Engineer: The target is a BIG2 domain-containing protein from an Acidobacteriota bacterium: MMRRLFLICTLALVMVGCEDGEFTPVDSPNGGGTQEVLLELTSPEPLTAGDPFTVRATVTENGEPVVLVDVDFTAVNGISESRPVIPSVVQTALILGTAETTVSTAVTDRSITVTASSGTASDVKIFTLVAR

The starting antibody Fv, with heavy (HC) and light (LC) chains each numbered sequentially, is: VH: EVQLLESGGGLVQPGGSLRLSCAASGFTFSRHAMSWVRQAPGKGLEWVSAISRKGDYSYYADSVKGRFTISRDNSKNTLYLQMNSLRAEDTAVYYCAKIQKYGMYWGQGTLVTVSS VL: DIQMTQSPSSLSASVGDRVTITCRASQSIYDYLNWYQQKPGKAPKLLIYAADNLESGVPSRFSGSGSGTDFTLTISSLQPEDFATYYCQQGDSDFTVTFGQGTKVEIK

Analyst: All structures and binding outcomes here come from a model's predictions rather than from measurements.

Engineer: What do LC G91A, D94Q and F95Y do together in CDR-L3?

Analyst: They bring a large predicted gain, and this mutant becomes the current lead. LC Gly91 only grazes target Ile95, whereas alanine's methyl packs against it. LC Asp94 has no steady partner, but glutamine hydrogen-bonds to the backbone of target Gln91 and Thr98, rests on Ala93 and pairs backbone to backbone with Leu94. LC Tyr95 keeps phenylalanine's contacts with target Leu68 and Gln91 and adds a hydrogen bond to the latter's backbone.

The pose shifts, and HC Arg53 leaves target Val66. The new hydrogen bonds and packing plausibly explain the gain, though no single change can take the credit.

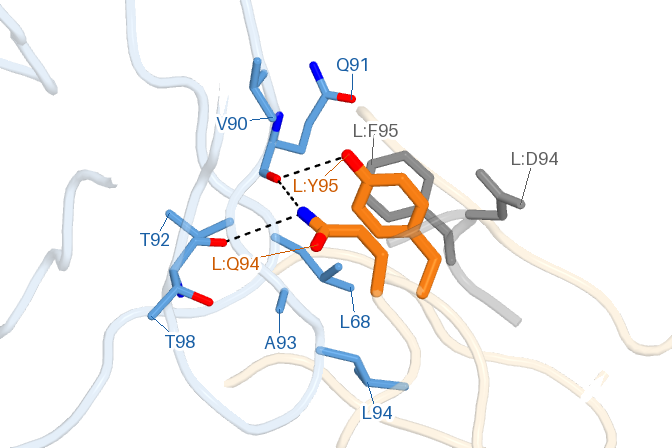
LC F95Y and D94Q near target Leu68, Gln91, Leu94 and Thr98, with old side chains gray, new ones orange and target residues blue. Throughout, dashed lines are the polar contacts of just the one model drawn; only those that persist from model to model count as bonds in the text.

Engineer: How about HC I51F in CDR-H2, with K101L and Y102W in CDR-H3?

Analyst: That mutant shows a large predicted loss against the current lead. HC position 51 only brushes target Leu68 either way. Leucine at HC 101 trades target Glu64 for Pro65, while the bulkier tryptophan at HC 102 leaves target Leu5 and Pro65 for Leu96. LC Tyr95 also loses its hydrogen bond, and HC Arg53 its contact with target Val69. The blame cannot be divided among the changes.

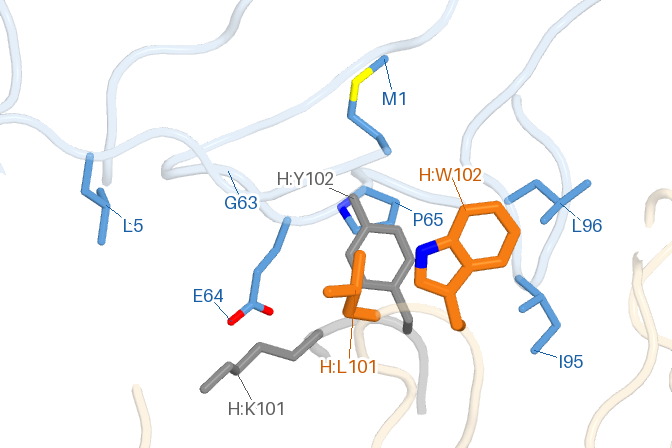
HC Y102W and K101L near target Leu5, Glu64, Pro65 and Leu96.

Engineer: And HC Y102S alone?

Analyst: A loss is predicted. The tyrosine lies against target Leu5 and Pro65, while serine, probably too short, finds no lasting contact. The pose moves, and although HC Lys101 reaches target Pro65, LC Tyr95 gives up target Leu68 and its hydrogen bond to Gln91.

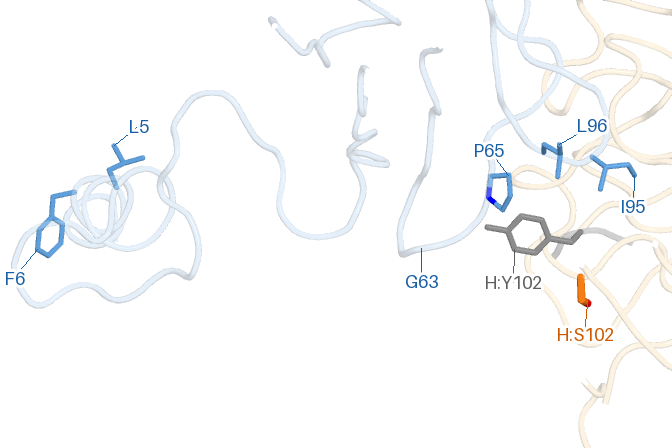
HC Y102S near target Leu5, Pro65 and Leu96.

Engineer: What happens with HC A33L in CDR-H1?

Analyst: It gives a large predicted loss. Alanine just reaches target Val67 and Leu68, and with leucine the antibody cannot be placed confidently. There may be no room for a larger side chain, but that is an inference.

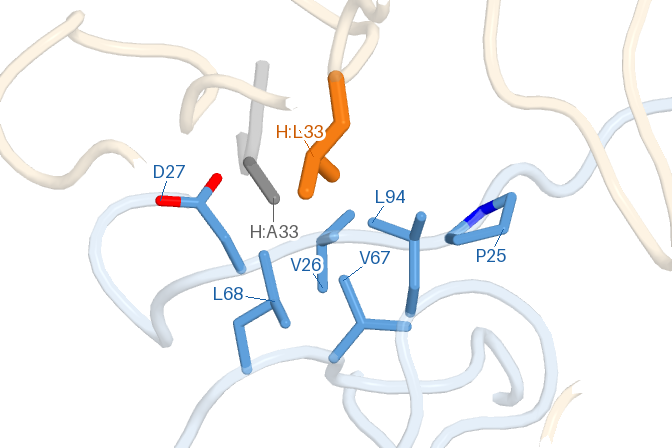
HC A33L near target Val67, Leu68 and Leu94.

Engineer: How does HC K101Y compare?

Analyst: Predicted binding is about unchanged, so the current lead stays. Tyrosine leans on target Glu64 as lysine does, while HC Arg53 loses target Val69. Lysine's positive charge seems dispensable, even beside an acidic residue.

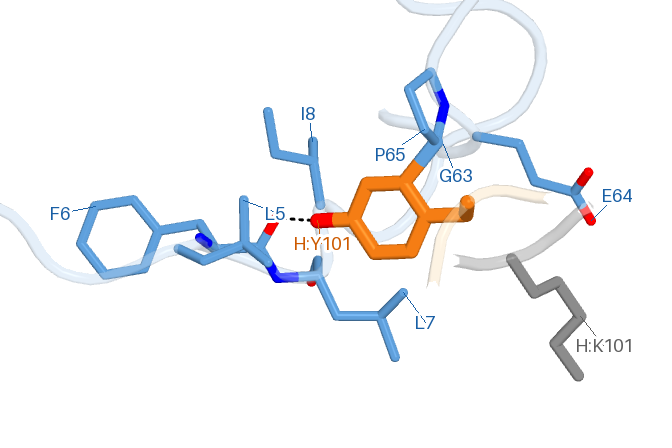
HC K101Y near target Glu64 and Pro65.

Engineer: What about HC R53L in CDR-H2?

Analyst: The predicted loss is large. Arginine forms a salt bridge with target Glu61 and lies against Val69. Leucine is shorter and uncharged, so it cannot make that bridge. This is a likely cause, although the mutant has no reliable pose to inspect.

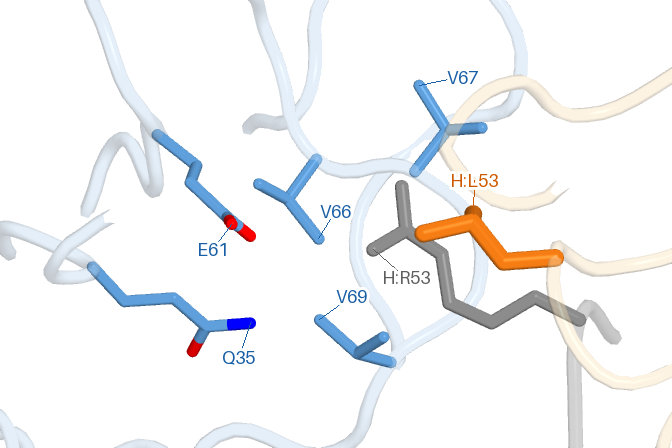
HC R53L near target Glu61, Val66 and Val69.

Engineer: In CDR-L1, what does LC Y32L do?

Analyst: It leads to a predicted loss. Both side chains touch target Leu96, and the pose shifts. The contacts do not explain the result.

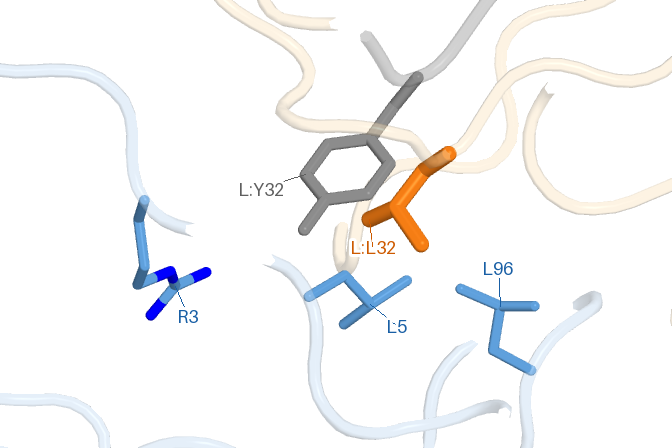
LC Y32L near target Arg3, Leu5 and Leu96.

Engineer: And HC K101V?

Analyst: The prediction is a loss. Valine keeps target Glu64 and adds Pro65, but HC Tyr102 loses that proline and picks up target Leu7. HC Arg31 and Arg53 also let go of target Gly32 and Val69, respectively. The branched side chain may gain its contact at its neighbor's expense.

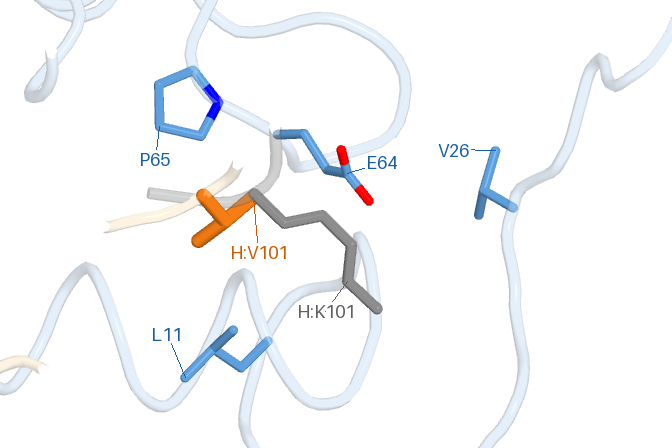
HC K101V near target Glu64 and Pro65.

Engineer: What comes of combining HC S52F, HC K98H and LC Y30M?

Analyst: A large predicted loss, with no dependable pose. In the current lead, HC Ser52 in CDR-H2 sits against target Leu68, while HC Lys98 in CDR-H3 and LC Tyr30 in CDR-L1 have no steady target contact. Phenylalanine might crowd the serine's site, but the other changes could equally disturb their loops.

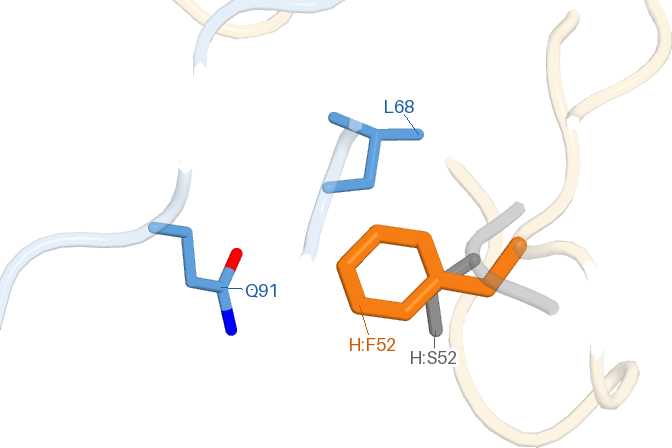
HC S52F near target Leu68 and Gln91.

Engineer: How do HC Y57P, LC D52L and LC Y95H fare?

Analyst: Together they produce a predicted loss. HC Tyr57 in CDR-H2 packs against and hydrogen-bonds to target Asp70 and Gln91, whereas proline, with no hydroxyl, merely skims Leu68 and Gln91. LC position 52 in CDR-L2 makes no steady contact either way, and LC His95 retains tyrosine's contacts. That points toward the proline without isolating it. The pose also shifts, and LC Gln94 loses its bond to target Gln91.

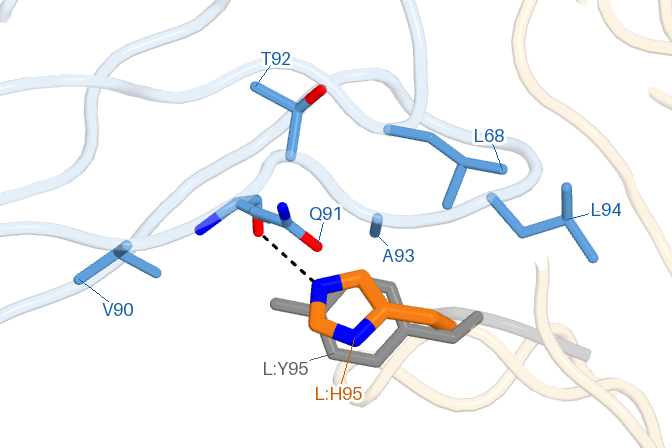
LC Y95H near target Leu68 and Gln91.

Engineer: What about HC R53G?

Analyst: A large loss is predicted. Glycine removes the side chain that meets target Glu61 and Val69, and the pose becomes uncertain. With both leucine and glycine faring badly, arginine's charge and reach probably matter.

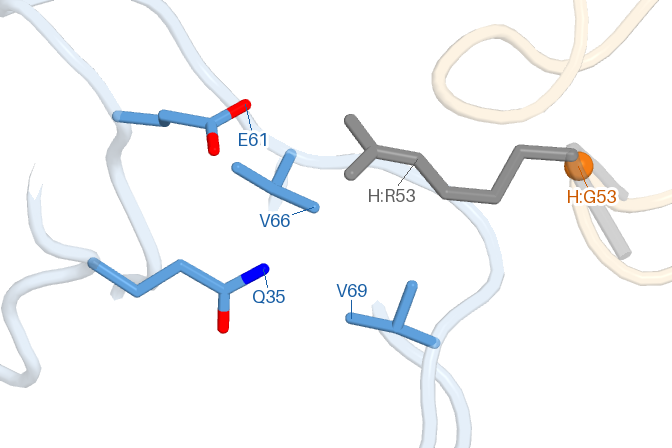
HC R53G, laid onto the earlier design's pose, near target Glu61 and Val69.

Engineer: What does HC Y102H give?

Analyst: It comes out as a predicted loss. Histidine gives up tyrosine's packing against target Leu5 and Pro65 and scarcely reaches Ile95. In the shifted pose, LC Gln94 loses its bond to target Gln91, and LC Tyr95 leaves target Leu68. A smaller, more polar ring seems a poor substitute on this nonpolar patch.

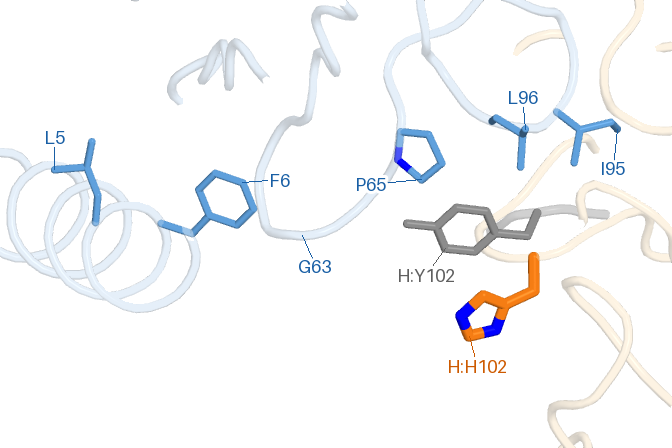
HC Y102H near target Leu5, Pro65 and Ile95.

Engineer: And HC K101N?

Analyst: This is a predicted gain, and the change joins the current lead. Lysine presses against target Glu64, while asparagine only brushes Glu64 and Pro65, so no added contact explains it. Since tyrosine makes little difference and valine loses ground, a short polar residue may simply suit this loop.

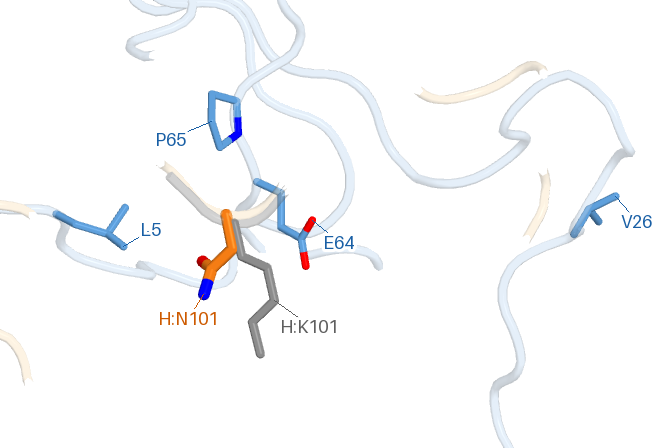
HC K101N near target Glu64 and Pro65.

Engineer: How does HC R31H in CDR-H1 do?

Analyst: Predicted binding holds about level, and the current lead keeps arginine. Its salt bridge to target Glu61 gives way to histidine's faint contact with target Asn30. That bridge apparently matters less than the one HC Arg53 makes to the same glutamate.

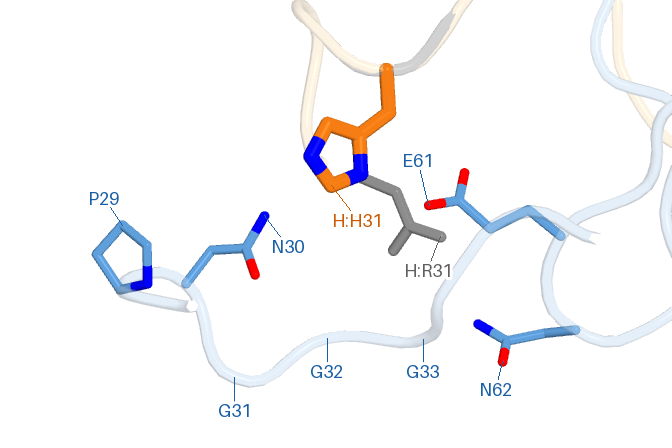
HC R31H near target Asn30, Gly31 and Glu61.

Engineer: What about LC Y32D?

Analyst: A gain is predicted, so the change is kept. Tyrosine touches target Arg3 and Leu96, and aspartate retains only Leu96. Elsewhere, HC Arg31 gains a hydrogen bond to the backbone of target Gly31. A negative charge near target Arg3 could explain why aspartate helps where leucine hurts, but no salt bridge appears.

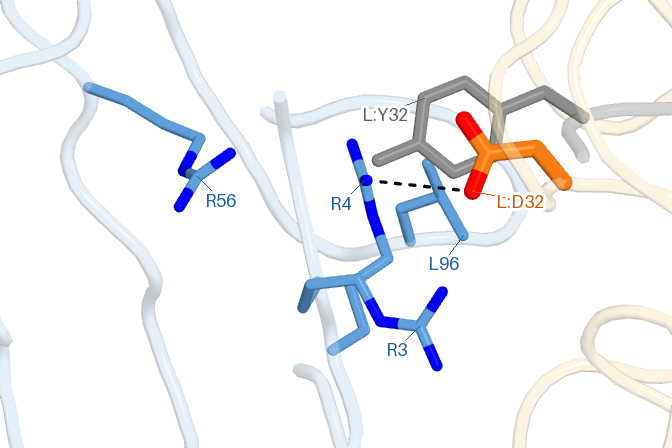
LC Y32D near target Arg3, Arg4, Arg56 and Leu96.

Engineer: Which design is best overall?

Analyst: The one carrying HC K101N with LC Y32D, G91A, D94Q and F95Y. It shows a large predicted gain over the start, with a confidently modelled interface: VH: EVQLLESGGGLVQPGGSLRLSCAASGFTFSRHAMSWVRQAPGKGLEWVSAISRKGDYSYYADSVKGRFTISRDNSKNTLYLQMNSLRAEDTAVYYCAKIQNYGMYWGQGTLVTVSS VL: DIQMTQSPSSLSASVGDRVTITCRASQSIYDDLNWYQQKPGKAPKLLIYAADNLESGVPSRFSGSGSGTDFTLTISSLQPEDFATYYCQQADSQYTVTFGQGTKVEIK

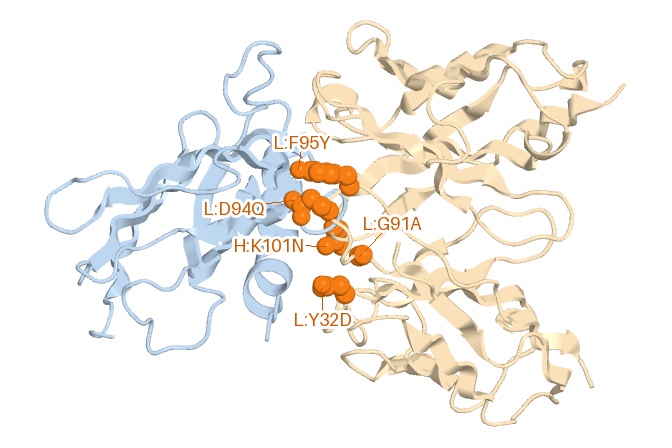
The final complex, with the target pale blue, the binder pale orange and side chains that differ from the start as orange spheres.

Engineer: What does this target want from a binder?

Analyst: The predictions favor nonpolar cover for target Val67, Leu68, Leu94 and Ile95, supplied by HC Trp47, Ala50, Tyr59 and Ile99 and LC Val97. In CDR-L3 they favor, as a set, a small nonpolar LC Ala91 with LC Gln94 and Tyr95 bonding to the target's backbone. They also favor a long, positive HC Arg53 for target Glu61, tyrosine at HC 102 against target Pro65, and probably HC Tyr57 for target Asp70.

Short polar side chains do best at HC 101 and LC 32, as asparagine and aspartate respectively. The predictions argue against valine at HC 101, leucine at LC 32, and extra bulk at HC 33 or, less certainly, HC 52.